# A nanobody against an Enterobacter helix-turn-helix regulator

The target was a helix-turn-helix transcriptional regulator from Enterobacter.

Target sequence: MSLVVLTKNNFLRLALHSIYDELDLKENTCVIDTESFSALIDILYEIYTRDLVSFRRVLLLGGDDIGSKILFPLNVISLDSPLTVLKNQMYTGYSLKTVLERIHECRRLVALTDGERLFAQYYSSRNSIKNIARRIGLSEKTVYHQTASAAAKLNLRSGKEFLLFLDREFSNNPGR

Starting nanobody, numbered sequentially along the chain: EVQLVESGGGLVQAGGSLRLSCVASGIGANLNRMAWYRQPPGNERDWVATIAYDLTYYADSVKGRFTVSRDNAKNTLYLQMNSLEPEDTATYYCWDISKEIWGQGTLVTVSS

A model of the two together, with the target as the first chain:
């Protein structure tokens, strides 16, 4: 049985391997630290460049990052959890296809209205809020209210977090 | 039930090109998340390419030479293989990521 840990935190990787060796786990396991990735597309890169058939169980770890919140209702285990809680959670998890399905739902903005998705298209194309409001035929104030509504649908804390998610996820910036 | 049928394999000389097809049929068939794998003779199955919605990913060994695409109207997944090398000799399989279903495979032989 093997463990793959997708994280930029080497101490977390070592700790999880130590815990995995200690536990009697029966399945090949992938642990994804959402805090290590600024965008979900970077998680998809790590997953899709591997042999997907070989991994049957996925655990999600994270903190206060956008990834931890937007993946709701999937359970993202807090990185601040006591060791005893983390060890117990190592017996939980999801199938890889369940995690992939949720990530793609988030990226396709399936929870949003058609109007909110149109806003997302304009914002991701680097339009200012003022310019988007003009194109949609709404006031800037109304557009900001729409971002707050979209954020709530995505389990994000604020319209500001929604805008940050769009920028990180759909920006054409190289090297994300 | 969903079925995947590959075709387009055959014998081709090194440097040549070949286009593989994978036709999906049955209730619930779709091509939203699909992959190509290959199994060289006497070796383990290797990942080749993935297409997931608007995203495509390629193994380093085929990047720049192979292109995955699909035609949803025909329920067909394609793998365009250019600049073929003898090391590309394998049975090629399509795989539905969501349903975890394999096709039967199509053999590609690249001669030197």
């Amino acid at each position: 049985m093997s463990l793959v840990v997708l994280t930029k935190n080497n101490f977390l990787r070592l700790a999880l391997h130590s815990i995995y060796d200690e536990l009697d786990l029966k399945e090949n396991t992938c642990v994804i630290d959402t805090e290590s990735f600024s965008a979900l597309i970077d998680i998809l890169y790590e997953i899709y460049t591997r042999d997907l058939v070989s991994f049957r169980r996925v655990l999600l770890l994270g903190g206060d990052d956008i990834g931890s919140k937007i993946l709701f209702p999937l359970n993202v285990i807090s990185l601040d959890s006591p060791l005893t809680v983390l060890k117990n959670q190592m017996y939980t998890g999801y199938s890889l296809k369940t995690v992939l399905e949720r990530i793609h739902e988030c990226r396709r903005l399936v929870a949003l209205t058609d109007g909110e998705r149109l806003f997302a298209q304009y914002y991701s194309s680097r339009n200012s809020i003022k310019n988007i409001a003009r194109r949609i035929g709404l006031s800037e104030k109304t557009v900001y209210h729409q971002t707050a509504s979209a954020a709530a649908k995505l389990n994000l804390r604020s319209g500001k977090e929604f805008l940050l998610f769009l920028d990180r996820e759909f920006s054409n910036n190289p090297g994300r | 039930e969903v079925q995947l049928v590959e075709s387009g394999g055959g014998l081709v000389q090194a440097g040549g090109s070949l286009r593989l097809s994978c036709v999906a049929s049955g209730i619930g068939a779709n091509l939203n998340r699909m992959a190509w794998y290959r199994q060289p003779p006497g070796n383990e199955r290797d990942w080749v390419a993935t297409i997931a919605y608007d995203l495509t990913y390629y193994a380093d060994s085929v990047k720049g030479r192979f292109t995955v695409s699909r035609d949803n109207a025909k329920n067909t997944l394609y793998l365009q293989m250019n600049s073929l090398e003898p090391e590309d000799t394998a049975t090629y399989y399509c795989w539905d990521i969501s349903k975890e279903i394999w096709g039967q495979g199509t053999l590609v032989t690249v001669s030197s």

All structures and binding outcomes described here were computed, and none came from experiment.

## 1. T50L+L55Q

In the nanobody's CDR2, T50 rested against target Y48, and L55 grazed target I41, L44, H104 and R107. With both replaced, computed binding fell sharply, and the starting design remained the reference. The model found no reliable placement for the variant. Crowding at position 50 or added polarity at 55 could have been responsible.

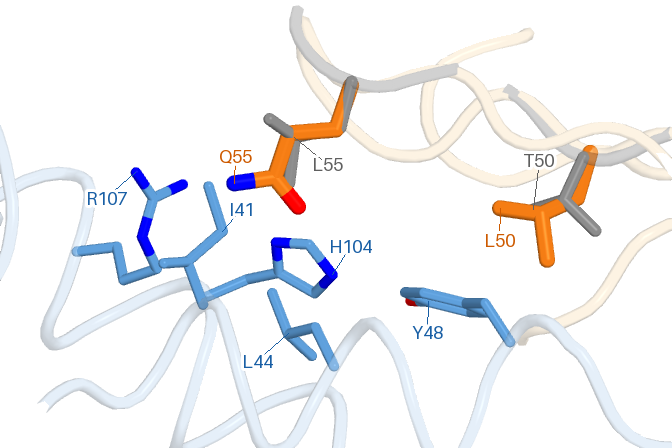
T50L+L55Q overlaid on the earlier pose near target I41, L44, Y48, H104 and R107, with old side chains gray, new ones orange and target residues blue. In every panel, a dashed line is a polar contact in that particular model; the description keeps to bonds found in a majority of the models.

## 2. S98T

S98, in CDR3, lay at the fringe of target K97. Threonine left computed binding essentially unchanged and was not kept. It made the same faint contact, so its extra methyl group apparently added little.

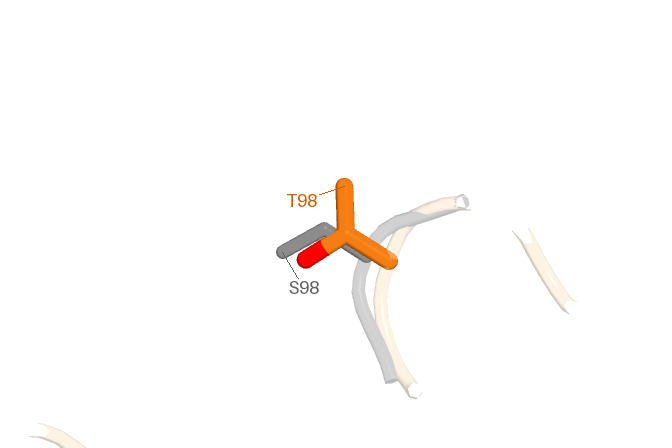
S98T, with no target residue near enough to be drawn.

## 3. Y57F+W95F

Y57 in CDR2 lay against target Y45 and Y48, while W95 in CDR3 covered target L52 and V53. The double variant was a better predicted binder and became the reference.

F57 now also reached target L44, whereas F95 only brushed V53. Nanobody Y37 and W47 settled against target D51, and L55 against target I41, while nanobody I97 and W102 lost their contacts with target L52 and V53, respectively. Removing the hydroxyl may have suited the nonpolar patch around L44, but neither replacement was tested alone.

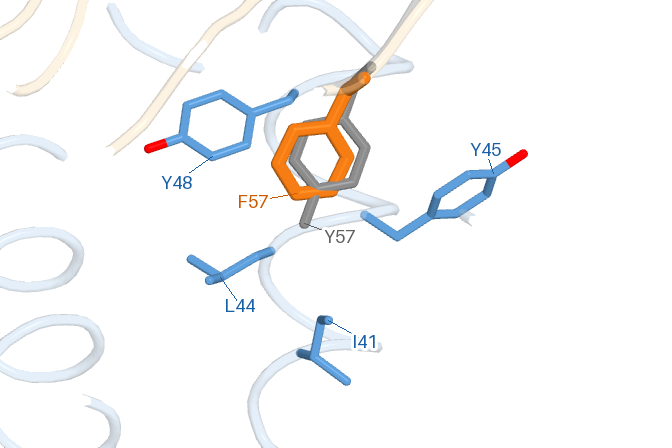
Y57F beside target I41, L44, Y45 and Y48.

## 4. R33M

R33, in CDR1, leaned on target E101 and H104. Methionine made the nanobody far more likely to bind, by the model, and was carried forward. M33 nestled against target L100. Although a nearby glutamate might seem to invite a positive charge, a flexible, uncharged side chain probably fitted better, covering the leucine without the cost of stripping water from a charged group.

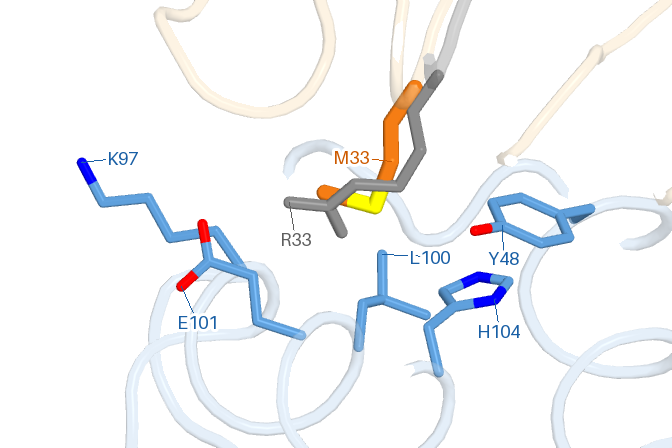
R33M among target Y48, K97, L100, E101 and H104.

## 5. A52S

A52, in CDR2, made only glancing contact with target Y48 and H104. Computed binding went up with serine, and this variant became the reference. S52 sat against Y48 and hydrogen-bonded to both residues, while nanobody I97 also gained contact with Y48. A hydroxyl seemed to satisfy these polar ring side chains while adding very little bulk.

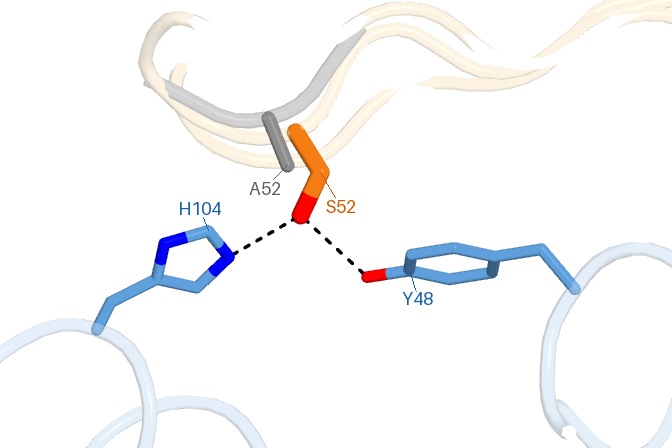
A52S with target Y48 and H104.

## 6. Y53N

Y53, in CDR2, hydrogen-bonded to target E101 and lay along E101, H104 and R108. The asparagine variant was a poorer predicted binder and was set aside. N53 retained only H104, and nanobody M33 lost its contact with E101. Asparagine can form hydrogen bonds, but it was probably too short to span this stretch of helix.

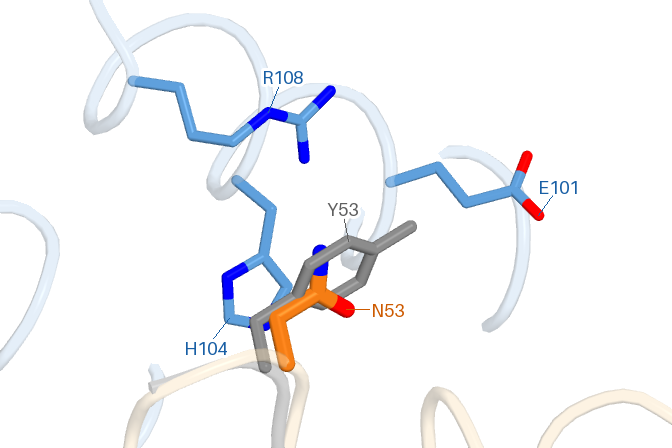
Y53N near target E101, H104 and R108.

## 7. S52Y

Nanobody S52 held hydrogen bonds to target Y48 and H104. Tyrosine in its place was computed to be strongly unfavorable, so serine stayed.

Y52 made extensive contact, touching target L44, Y48, L100 and H104 and hydrogen-bonding to the backbone of the last two. However, nanobody Y53 lost its bond to target E101 and its contact with R108, and M33 also parted from E101. The large ring apparently made room for itself at its neighbors' expense.

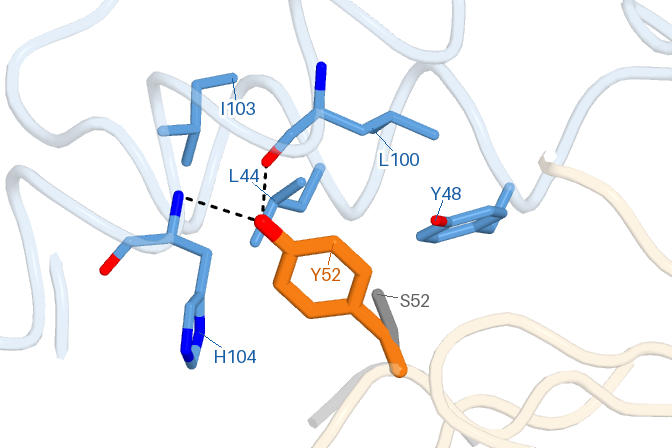
S52Y among target L44, Y48, L100, I103 and H104.

## 8. D54R+F57Y

In CDR2, D54 skirted target R107, and F57 rested on target L44, Y45 and Y48. This variant was much less likely to bind, by the model, and was discarded. No dependable binding geometry emerged. Arginine could have been repelled by R107, and the restored hydroxyl could have disturbed the nonpolar patch, but their effects could not be separated.

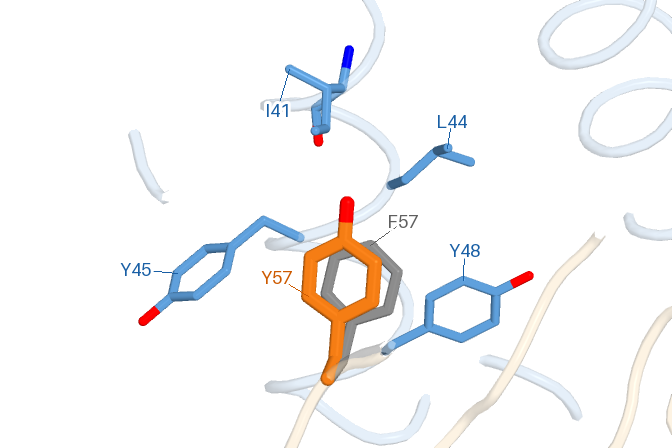
F57Y overlaid on the earlier pose, with target I41, L44, Y45 and Y48.

## 9. N32D+S52A

N32 in CDR1 had no persistent partner on the target, while nanobody S52 bonded to target Y48 and H104. Computed binding went down, and the reference stood.

D32 likewise had no lasting contact, and A52 only skimmed the two rings. The backbone of nanobody S98 gained a hydrogen bond to target K97, but M33 lost contact with target E101, Y53 its bond to E101, and I97 its contact with target Y48. Given variant 5, removing the serine hydroxyl was the likely cause, though D32 may have contributed.

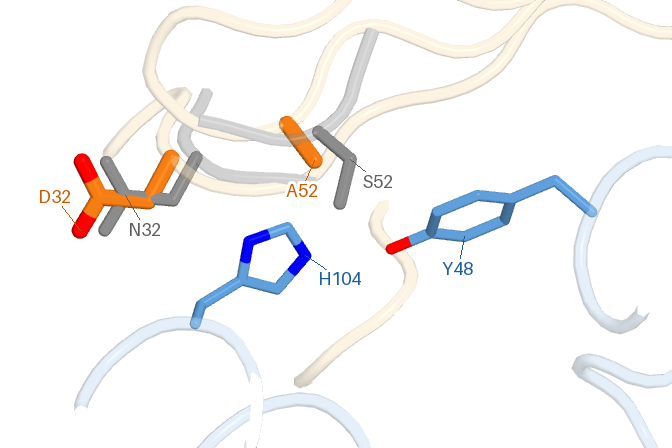
N32D+S52A, shown with target Y48 and H104.

## 10. F95Y

Nanobody F95 touched V53, in a target loop. Tyrosine was computed to be about neutral, and phenylalanine was retained. Y95 met V53 only lightly, suggesting that the position tolerated a hydroxyl without gaining from it.

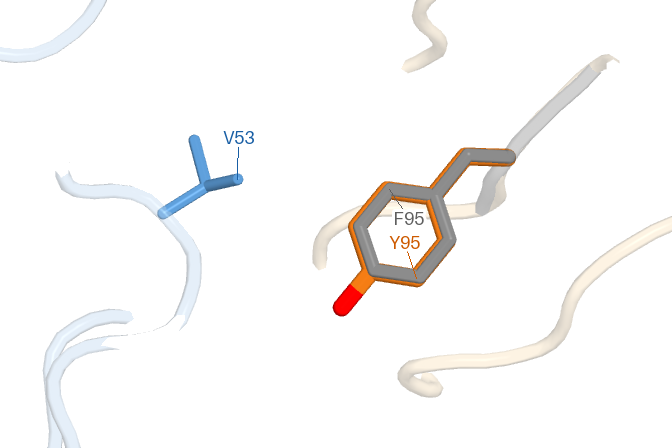
F95Y beside target V53.

## 11. T50W

Nanobody T50 sat against target Y48. The tryptophan variant was a much poorer predicted binder and was dropped. W50 contacted Y48 and target V53 and hydrogen-bonded to the Y48 backbone, but framework W47 of the nanobody lost its own contact with Y48. The bulky indole probably displaced a useful neighbor.

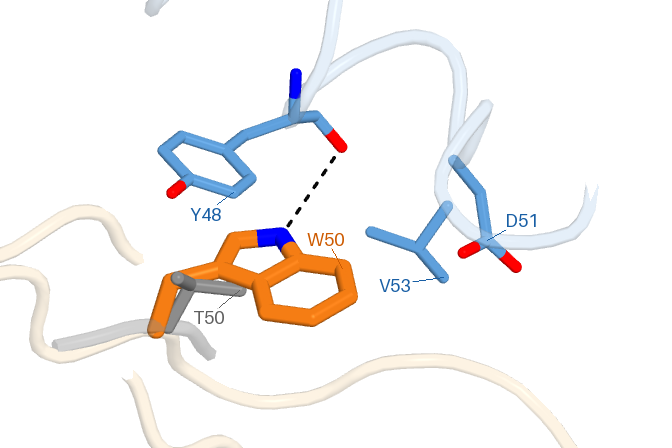
T50W near target Y48, D51 and V53.

## 12. F57S

The ring of nanobody F57 covered target L44, Y45 and Y48. With serine there, computed binding dropped steeply, and the reference was unchanged. The model could not settle on a complex. A small polar side chain presumably left this hydrophobic surface uncovered.

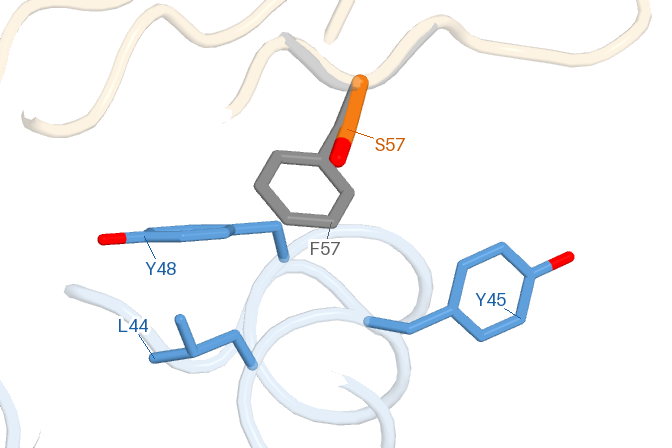
F57S overlaid on the earlier pose, facing target L44, Y45 and Y48.

## 13. Y53S+I97M

Nanobody Y53 spanned target E101, H104 and R108, bonding to E101, and I97 in CDR3 touched target Y48 and V53. The pair of replacements was computed to be highly unfavorable and was not adopted. The variant's position on the target was uncertain. Losing the tyrosine plausibly mattered, as in variant 6, but the share due to methionine was unknown.

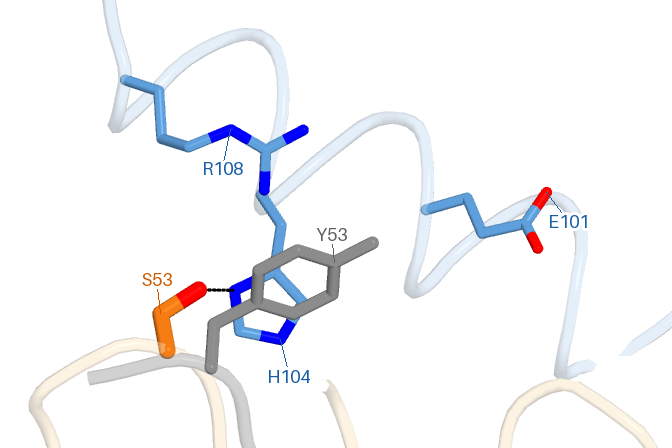
Y53S with target E101, H104 and R108.

## 14. F57L+F95A

Nanobody F57 met target L44, Y45 and Y48, and F95 met target V53. Replacing both rings gave a far poorer predicted binder, which was set aside.

The nanobody shifted on the target. L57 touched target I41, Y45 and Y48, A95 had no stable contact, and nanobody W47 picked up Y45. Nanobody Y37 lost its hydrogen bond to target D51, W47 its contact with D51, and S52 its bond to Y48. The rings may have helped hold the polar contacts in register, although either replacement could have caused the slip.

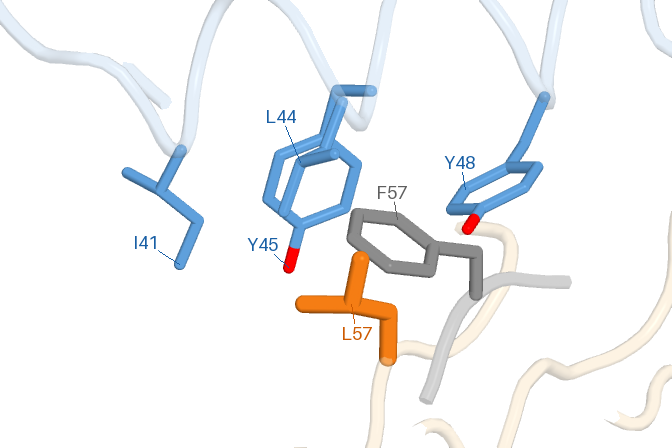
F57L near target I41, L44, Y45 and Y48.

## 15. D54F

Nanobody D54 made only marginal contact with target R107. Phenylalanine lowered computed binding greatly, and aspartate stayed. F54 found no lasting partner, while nanobody Y53 lost its bond to target E101 and I97 its contact with target Y48. The aspartate's slight contact did not explain so large an effect. It may have shaped the CDR2 turn or offered a favorable charge near R107.

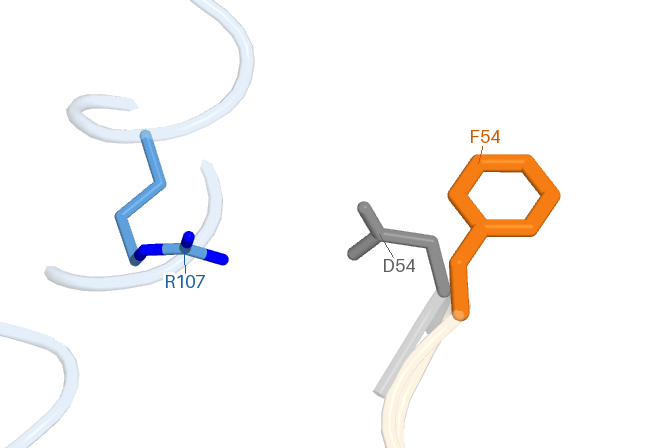
D54F beside target R107.

## 16. L55Q+F57Y

Nanobody L55 rested against target I41 and R107, next to F57 on target L44, Y45 and Y48. By the model, the variant was far less likely to bind, and it was not kept. It had no well-defined placement. Both replacements brought polar groups to a largely nonpolar patch, a plausible penalty, though neither was tested singly.

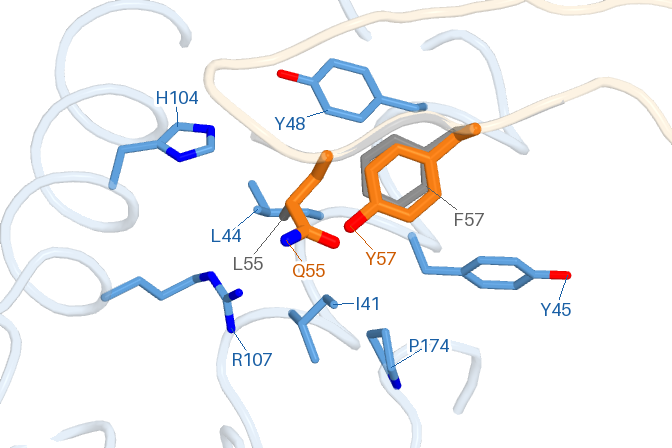
L55Q+F57Y overlaid on the earlier pose, with target I41, L44, Y45, Y48, H104, R107 and P174.

## 17. Y53L

Nanobody Y53 lay across target H104 and R108 and bonded to target E101. Leucine was computed to be unfavorable, leaving the reference in place. Like asparagine, L53 kept only H104, and nanobody M33 lost contact with E101. Neither a shorter polar side chain nor a nonpolar one seemed able to match tyrosine's combination of reach, flat ring and hydroxyl.

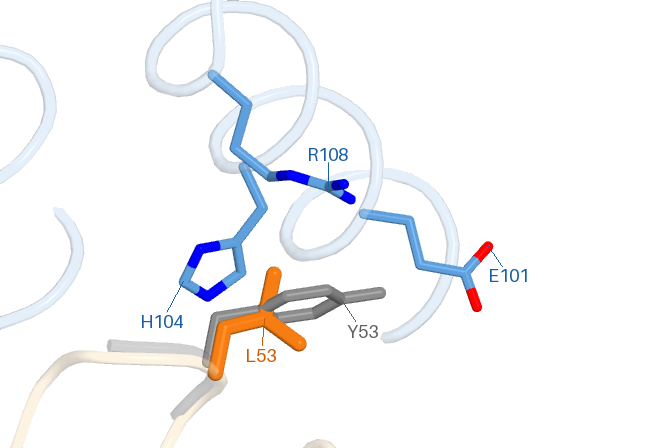
Y53L near target E101, H104 and R108.

## 18. M33K

Nanobody M33 lay against target L100 and E101. Computed binding went down sharply with lysine, and methionine was retained. K33 formed a salt bridge with E101 but gave up L100. Nanobody Y53 lost its hydrogen bond to E101, and S98 its contact with target K97. Together with variant 4, this suggested that covering the leucine was worth more than pairing charges, and that lysine may have competed with Y53 for the glutamate.

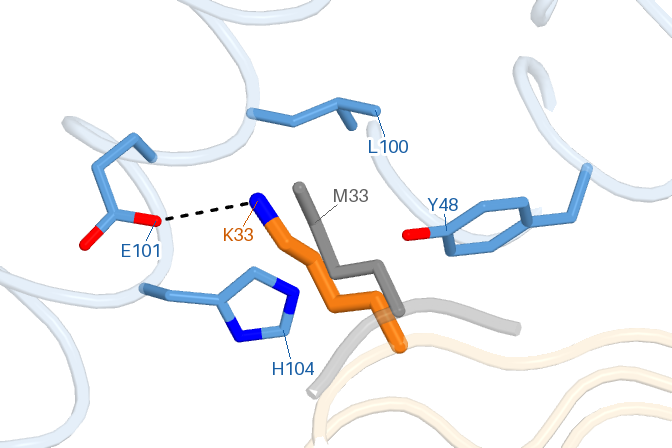
M33K among target Y48, L100, E101 and H104.

## What the predictions favored

The best design was variant 5, carrying R33M+A52S+Y57F+W95F. It was a far better predicted binder than the starting nanobody, and its interface was modelled with confidence.

Final sequence: EVQLVESGGGLVQAGGSLRLSCVASGIGANLNMMAWYRQPPGNERDWVATISYDLTFYADSVKGRFTVSRDNAKNTLYLQMNSLEPEDTATYYCFDISKEIWGQGTLVTVSS

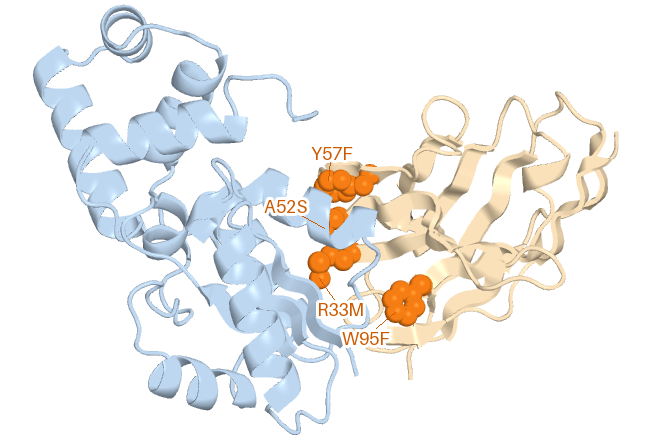
The whole final complex, with the target pale blue, the nanobody pale orange and side chains that differ from the start shown as orange spheres.

The predictions favored nonpolar cover for the target helix bearing I41, L44, Y45 and Y48, supplied by nanobody L55 and the ring of F57. Target Y48 was the hub, also meeting nanobody W47, T50, S52 and I97. Small side chains suited positions 50 and 52, with the serine hydroxyl at 52 linking target Y48 and H104.

On the target helix bearing L100, E101, H104 and R108, the model preferred uncharged methionine at nanobody position 33 and tyrosine at 53, with aspartate retained at 54. At the target loop, nanobody Y37 and W47 held D51, and either phenylalanine or tyrosine served at position 95, beside target V53.

The predictions argued against a positive charge at nanobody position 33, large rings at 50, 52 or 54, shorter side chains at 53, and loss of the ring at 57. Added polarity at 55 and 57 also looked unfavorable, though mostly in paired replacements. A new salt bridge or hydrogen bond did not raise computed binding when it came at the cost of neighboring contacts.